# Fitting an antibody to a PaaI family thioesterase

How does an antibody grip a surface where charged side chains, prolines and exposed backbone lie side by side? This loop-rich site on a PaaI family thioesterase from Hyphomicrobiales poses that problem: covering nonpolar atoms pays off only if nearby polar groups keep a partner or access to water.

Target: MTAVPEGFRPFSYSSAFLDAVGPLYEGRAADGTLVLGLRIEERHCNRRGFAHGGLLMTLADLVLGYSLISVTGRRGGVTVNLTTDFAGAVQVGQWVEARADVQKATGALAFANCYLTVEGKRIVRASAIFKTPPQSSVSAPHVADAPAPSAVPGG

Starting antibody Fv: VH: QVQLQETGGGLVQPGGSMKISCVTSGFEFYRRQMSWVRQSPGKGLEWVAEIFPKIHGYTTYYAPSVKGRFTVSRDDSQNMVYLQMNNLRAEDTGIYYCAQFYYGDEVKHYWGQGTTVTVSS VL: DIVLTQTPLTLPVSPGQRATISCRASQSIPSYVGRGLNWYQQKPGQPPKLLVHAASNLASGVPARFSGSGSGTDFTLTIHPVEPEDFATYYCQQQSLKHMTFGGGTKLEIK

Modelled complex:
Amino acid sequence: MTAVPEGFRPFSYSSAFLDAVGPLYEGRAADGTLVLGLRIEERHCNRRGFAHGGLLMTLADLVLGYSLISVTGRRGGVTVNLTTDFAGAVQVGQWVEARADVQKATGALAFANCYLTVEGKRIVRASAIFKTPPQSSVSAPHVADAPAPSAVPGG
Amino acid sequence: QVQLQETGGGLVQPGGSMKISCVTSGFEFYRRQMSWVRQSPGKGLEWVAEIFPKIHGYTTYYAPSVKGRFTVSRDDSQNMVYLQMNNLRAEDTGIYYCAQFYYGDEVKHYWGQGTTVTVSS
Amino acid sequence: DIVLTQTPLTLPVSPGQRATISCRASQSIPSYVGRGLNWYQQKPGQPPKLLVHAASNLASGVPARFSGSGSGTDFTLTIHPVEPEDFATYYCQQQSLKHMTFGGGTKLEIK
Repeated sequence: MTAVPEGFRPFSYSSAFLDAVGPLYEGRAADGTLVLGLRIEERHCNRRGFAHGGLLMTLADLVLGYSLISVTGRRGGVTVNLTTDFAGAVQVGQWVEARADVQKATGALAFANCYLTVEGKRIVRASAIFKTPPQSSVSAPHVADAPAPSAVPGG
Repeated sequence: QVQLQETGGGLVQPGGSMKISCVTSGFEFYRRQMSWVRQSPGKGLEWVAEIFPKIHGYTTYYAPSVKGRFTVSRDDSQNMVYLQMNNLRAEDTGIYYCAQFYYGDEVKHYWGQGTTVTVSS
Repeated sequence: DIVLTQTPLTLPVSPGQRATISCRASQSIPSYVGRGLNWYQQKPGQPPKLLVHAASNLASGVPARFSGSGSGTDFTLTIHPVEPEDFATYYCQQQSLKHMTFGGGTKLEIK
């Protein structure tokens, strides 16, 4: 397995989906924000050796959702919108970093942007709107699936 | 029900070796990182080692005080984590806990009951 | 490694009163769910039990009389009112991207 860059360690969350997308790593930017990392393998790619756009969208959604937890202190946010612009291709062996910037979080909605980079160059820009869970709720409306109220990232 | 149970502790002479084990149940062990934490009256709680799942290549991390002497390993087919301790010193004496720090939909940390390792002449 | 300094080392209180325990970190602790600054309770002969994670979030099943606060390098665990079952040793713990470390502990004693 190719070495993981300095400052990264295995992502602390796991699930069957994260295993299928991963292996994911987490790091922190200088300002303390979450950075997700992934080394692109053949299984992430189309037949021409470029990472699937859907895989890159998934990384964007994941970093946005988990960064929302860091800002709000609450898990269980639900993606309402994700808009993705692809500015560059990513090949097998390249290390992709995803970093979010949560611009505004209210009691109901959060607005955020993110960039995916390879060697410091932006290859994806995304923006998103999330529905945040109620603050201090004793029990979520989705009690029956408390372990995973939604399959949408953020949880 | 999540359960963690350490075994294999006992008395060992300085410079000796010992292997302790932790059997687990009640969660998807093969997906979870596992840790060893020890506790002594003089030093309190001290993280010792951590091992990550197969998907991360079984990556390991060690506290500086044990690096080079201790080896953490796991057997996903048996839901077990191990700690091989070599060149033991008096300061390695303590209760060794197997721990799982879960960060899923609920944050839960699971600890075993511990196994005592005594390094004494 | 991030050093966590707890004060006081021992804290005598009577049941019904407020107990306040401080943890100071040698470096700023990032705040995020499941990582960052945590608080544990430990009773004799038992393993530690998680009370608070990410500075201020109560773990499942922990009574509301426990609360955590703080950010950066200064963190506090508050117990109000103290109940007889709360006499125990309390540890802060950080789990950032570096090695996890623990505070030295604060023993809550009956006054």

Every structure and binding outcome here is predicted, and none is measured. Numbering is sequential along each chain, and antibody residues are marked VH or VL. Each candidate is compared with the parent sequence, the best design so far.

## VH arginine 32 to threonine, VL serine 96 to glycine

Is this a gain-of-binding candidate? No, it is predicted to be neutral, so the parent stays. VH Arg32's hydrogen bond to target Ser14 disappears, as does VL Ser96's faint contact with target Arg9. Neither seems essential.

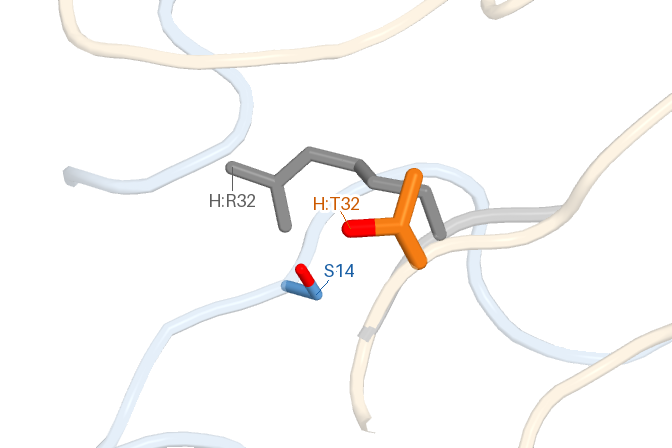
VH arginine 32 to threonine, with the old side chain gray, the new orange and target Ser14 blue. Only one of the repeated predictions is pictured each time, with dashes for its possible hydrogen bonds; the description keeps to bonds found in a majority of the models.

## VH phenylalanine 52 to methionine, VL leucine 97 to valine

Is this candidate worth pursuing? No, its predicted binding is far worse. VH Met52 still meets target Pro10. VL Leu97 lies against target Arg9, Glu26, Gly27 and Arg28, whereas valine makes only a backbone hydrogen bond to Arg9. Shorter reach may matter, though either replacement could be responsible.

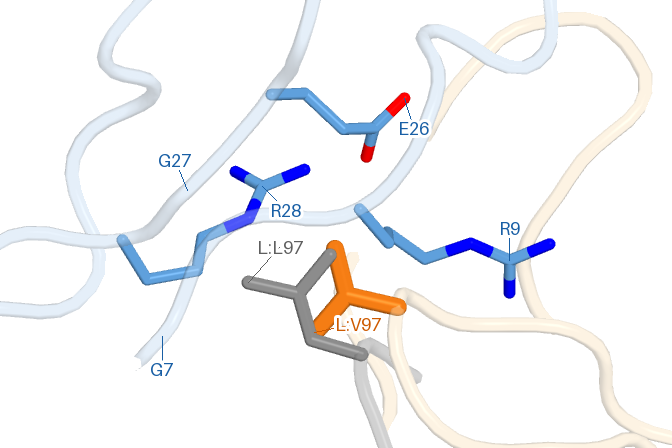
VL leucine 97 to valine, with target Arg9, Glu26, Gly27 and Arg28.

## VH isoleucine 55 to tyrosine, VH histidine 56 to valine

What happens to binding here? It is predicted to fall sharply. In the parent, VH Ile55 touches target Asp19 and Pro23, while VH His56 nestles among target Pro10, Pro23 and Tyr25 and hydrogen-bonds to Leu24's backbone. Valine's side chain cannot make that bond, but the candidate has no reliable placement to confirm this explanation.

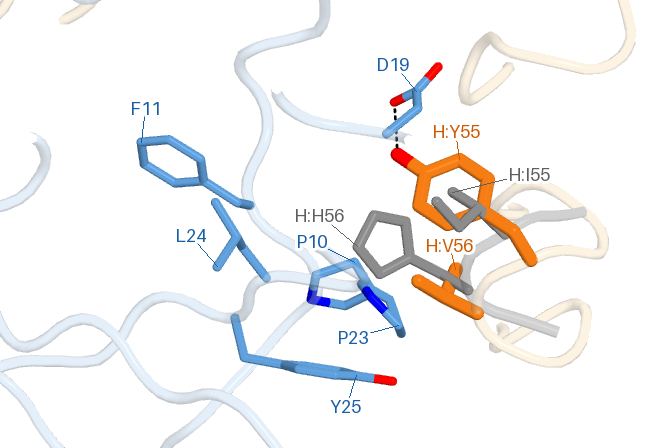
VH isoleucine 55 to tyrosine and histidine 56 to valine, with target Asp19, Pro23 and Leu24.

## VH glycine 104 to glutamate, VL valine 33 to glutamine

What do these replacements do to binding? Nothing notable in the prediction, and neither is kept. Glancing contacts become closer ones: VH Glu104 meets target Tyr13 and hydrogen-bonds to Ser14's backbone, while VL Gln33 engages target Tyr13 and Ile69. VH Arg32 loses its hydrogen bond, however, which may offset the gains.

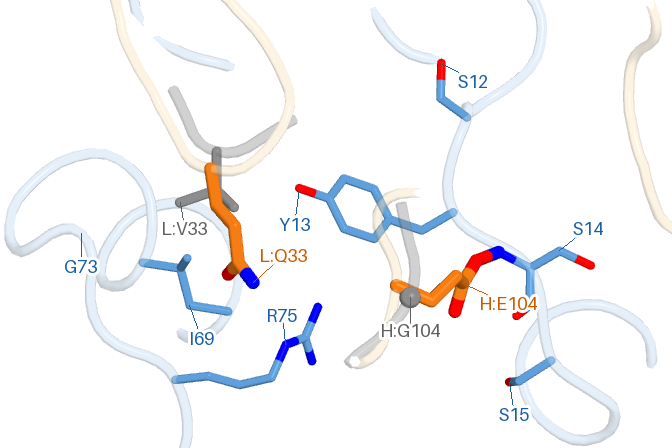
VH glycine 104 to glutamate and VL valine 33 to glutamine, with target Tyr13, Ser14 and Ile69.

## VH phenylalanine 52 to leucine, VL leucine 97 to isoleucine

Where does this candidate land relative to the parent sequence? Far below it in predicted binding. VH Leu52 keeps target Pro10, but VL Ile97 only grazes target Arg9, whose salt bridge to VH Glu50 breaks as the antibody shifts. Both replacements stay hydrophobic, suggesting that shape matters.

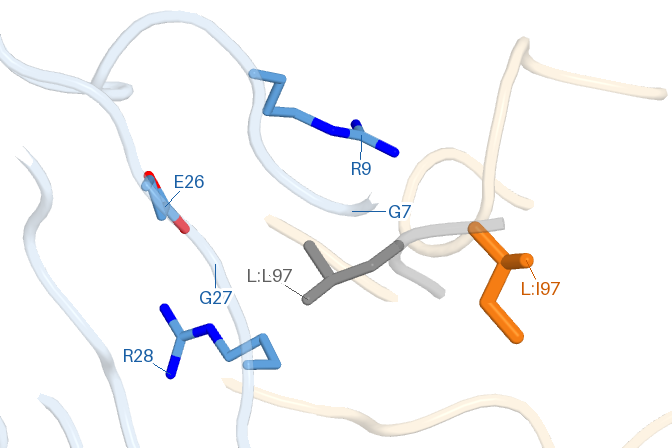
VL leucine 97 to isoleucine, with target Arg9, Glu26 and Gly27.

## VH arginine 31 to lysine, VH phenylalanine 52 to glutamate

Would this candidate outcompete the parent sequence? No, it is expected to lose badly. VH Arg31 contacts target Ser14 and Ala16 and forms a salt bridge with Asp19. Lysine keeps the charge with fewer hydrogen-bond donors, while glutamate puts charge where a ring covered target Pro10. Either could hurt, and the new contacts are uncertain.

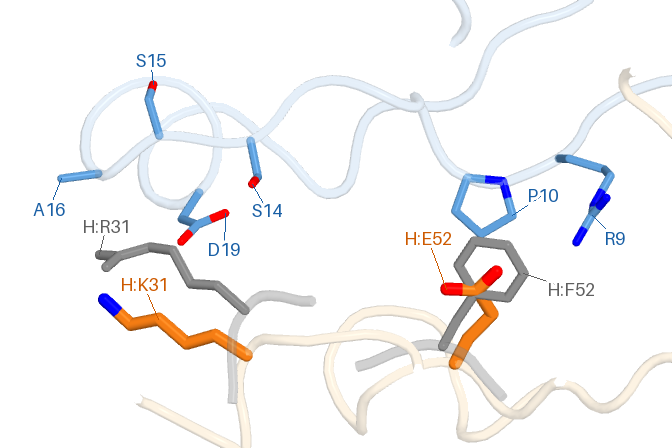
VH arginine 31 to lysine and phenylalanine 52 to glutamate, with target Pro10 and Asp19.

## VH arginine 32 to glutamine, VH histidine 56 to tyrosine

Should this count as a gain of binding? No, computed binding is neutral, and the parent stands. VH Gln32 preserves the hydrogen bond to target Ser14. VH Tyr56 reproduces histidine's contacts, including the backbone bond, and also rests against target Leu24, so it appears a workable substitute.

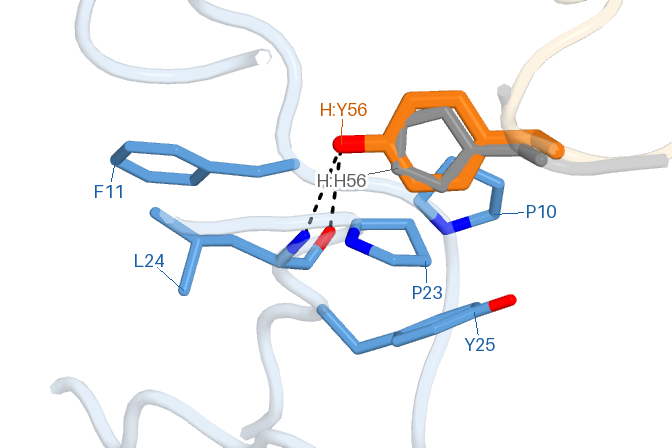
VH histidine 56 to tyrosine, with target Pro10, Pro23, Leu24 and Tyr25.

## VH histidine 56 to methionine, VH glycine 57 to aspartate

Is this pair worth pursuing? No, it is modelled to bind far worse, with no dependable bound arrangement. Methionine lacks the ring and donor that serve target Pro23 and Leu24. VH Gly57 only brushes target Met1, but replacing a flexible glycine might strain its loop.

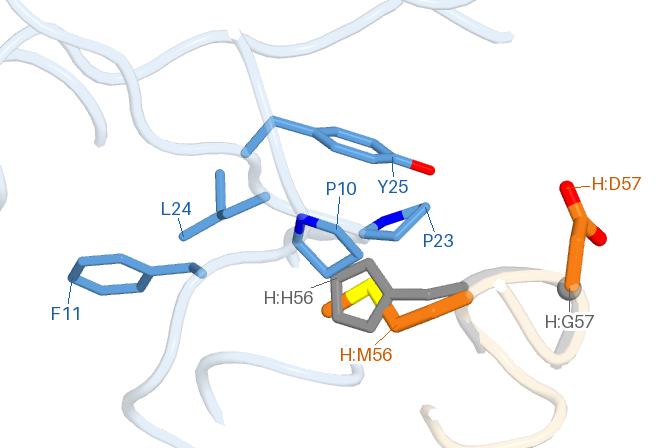
VH histidine 56 to methionine and glycine 57 to aspartate, with target Pro23, Leu24 and Tyr25.

## VH phenylalanine 52 to leucine, VH tyrosine 103 to glutamate

What happens to binding in this candidate? The prediction drops steeply. The parent's rings cover target Pro10 from VH Phe52, and target Ser12 and Tyr13 from VH Tyr103. Losing those flat surfaces is a plausible cause, although the new complex is too uncertain to interpret.

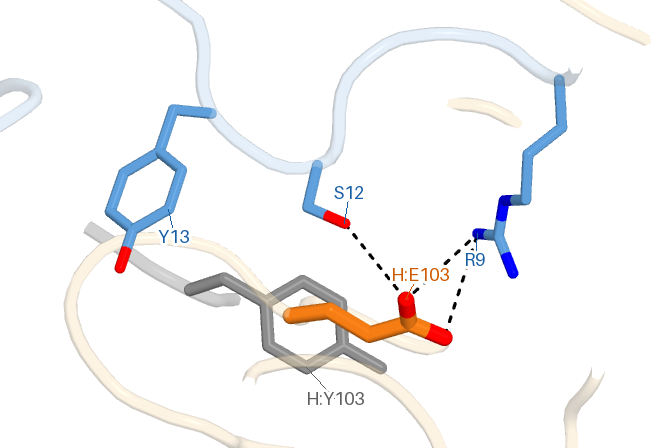
VH tyrosine 103 to glutamate, with target Arg9, Ser12 and Tyr13.

## VH isoleucine 55 to leucine, VH histidine 56 to tyrosine

What does this pair do to binding? It strengthens predicted binding, and the candidate becomes the parent sequence. VH Leu55 retains target Asp19 and Pro23, while VH Tyr56 again keeps the backbone bond and adds contact with target Leu24. Tyrosine was neutral alongside VH Gln32, so leucine's different branching may help it settle, but neither replacement is tested alone.

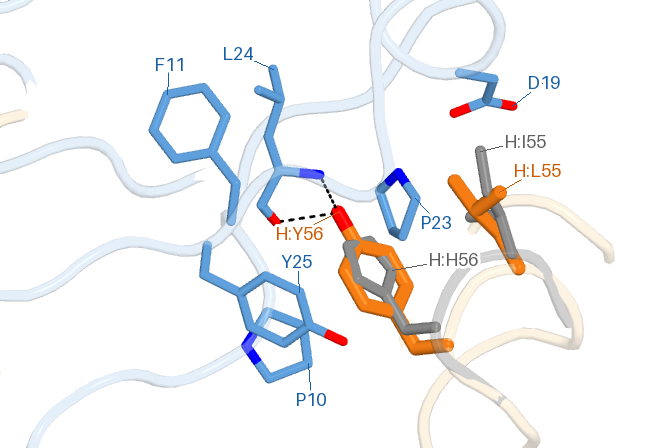
VH isoleucine 55 to leucine and histidine 56 to tyrosine, with target Asp19, Pro23 and Leu24.

## VL proline 30 to glutamine, VL serine 60 to arginine

Where does this candidate land against the new parent? On par in predicted binding, so it is set aside. VL Pro30 leans on target Arg28, whereas glutamine merely skims Arg28 and Gly32. Added contacts at VL Leu97 may compensate. VL position 60 makes no lasting contact either way.

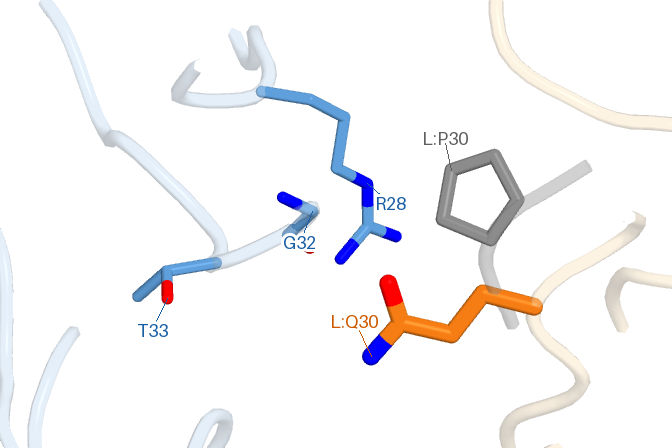
VL proline 30 to glutamine, with target Arg28, Gly32 and Thr33.

## VH arginine 31 to leucine, VL serine 60 to valine

Would this candidate outcompete the parent sequence? No, it is predicted to lose by a wide margin. VH Leu31 gives up arginine's salt bridge to target Asp19 and its close fit along Ser14 to Ala16. Since VL position 60 remains off the interface, the missing arginine is the likelier cause.

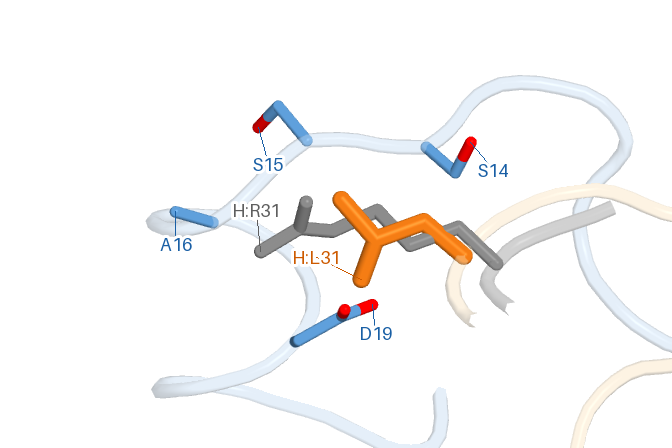
VH arginine 31 to leucine, with target Ser14, Ala16 and Asp19.

## VL proline 30 to leucine, VL lysine 98 to phenylalanine

Is this a gain-of-binding candidate? Yes, computed binding improves, and both replacements join the parent sequence. VL position 30 trades target Arg28 for Asp31 and Gly32. VL Phe98 lies against target Gly7 and Arg9, where lysine made a backbone hydrogen bond to Arg9. A ring may suit that arginine better than another positive charge. The gain comes despite losing the salt bridges from VH Glu50 to target Arg9 and VL Arg35 to target Glu26.

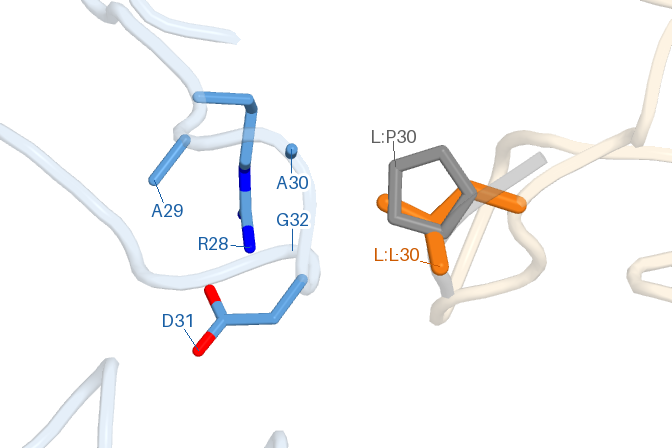
VL proline 30 to leucine, with target Arg28, Asp31 and Gly32.

## VH glycine 57 to serine, VL serine 31 to asparagine

Is this candidate worth pursuing? Not for binding, which is predicted to be unchanged, so the parent remains. VH position 57 has no stable partner before or after, and VL Asn31 gains only fleeting contact with target Ile69 and Ser70. Both seem peripheral.

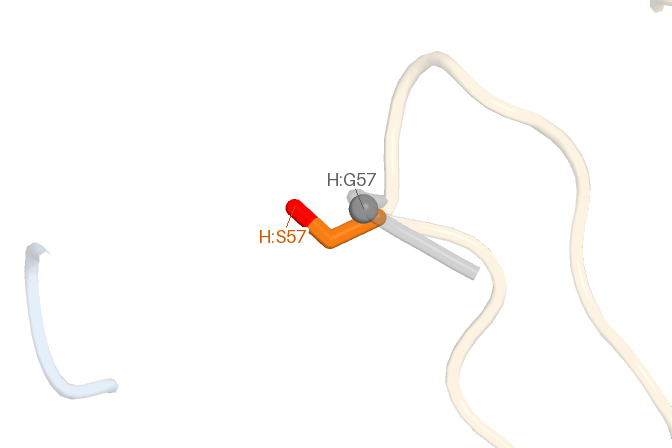
VH glycine 57 to serine, with no target residue near enough to draw.

## VH arginine 32 to tyrosine, VL phenylalanine 98 to lysine

What happens to binding with this pair? It is expected to go down, and neither replacement is kept. VH position 32 hardly reaches target Ser14 either way. VL Lys98 loses the ring's fit against target Gly7 and Arg9, which probably explains the decline even though VH Glu50 regains its salt bridge. An effect of the tyrosine cannot be excluded.

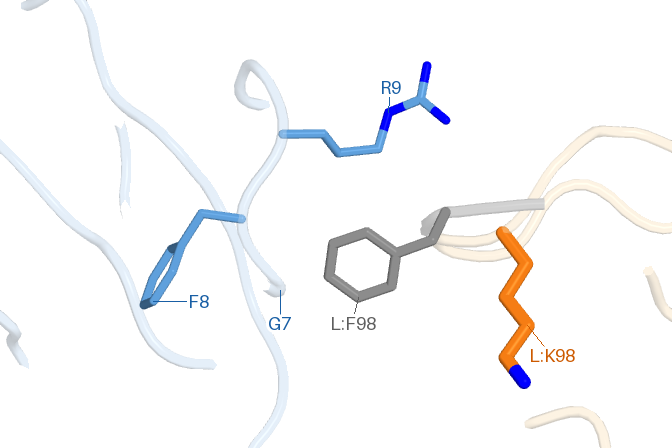
VL phenylalanine 98 to lysine, with target Gly7, Phe8 and Arg9.

## What this target wants from a binder

The best predicted design carries VH isoleucine 55 to leucine, VH histidine 56 to tyrosine, VL proline 30 to leucine and VL lysine 98 to phenylalanine.

Its sequence: VH: QVQLQETGGGLVQPGGSMKISCVTSGFEFYRRQMSWVRQSPGKGLEWVAEIFPKLYGYTTYYAPSVKGRFTVSRDDSQNMVYLQMNNLRAEDTGIYYCAQFYYGDEVKHYWGQGTTVTVSS VL: DIVLTQTPLTLPVSPGQRATISCRASQSILSYVGRGLNWYQQKPGQPPKLLVHAASNLASGVPARFSGSGSGTDFTLTIHPVEPEDFATYYCQQQSLFHMTFGGGTKLEIK

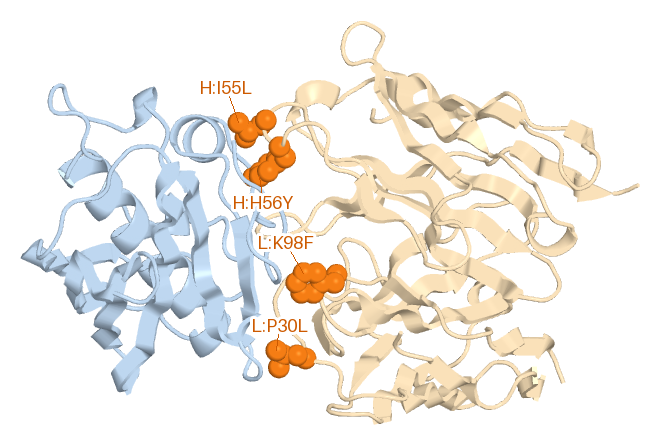
The final complex, with target pale blue, antibody pale orange and changed side chains as orange spheres.

In VH, the predictions favor Arg31 opposite target Asp19, Phe52 on target Pro10 and Tyr103 beside target Ser12. They also favor VH Leu55 paired with Tyr56, a ring that can hydrogen-bond to target Leu24's backbone. In VL, they favor Leu97 and Phe98 around target Arg9, with Leu30 reaching target Asp31 and Gly32.

They disfavor candidates that remove those rings, replace VH Arg31 or put a beta-branched residue at VL position 97, and extra polar contacts alone promise no gain. Because every replacement comes paired with another, each single-position preference remains an inference.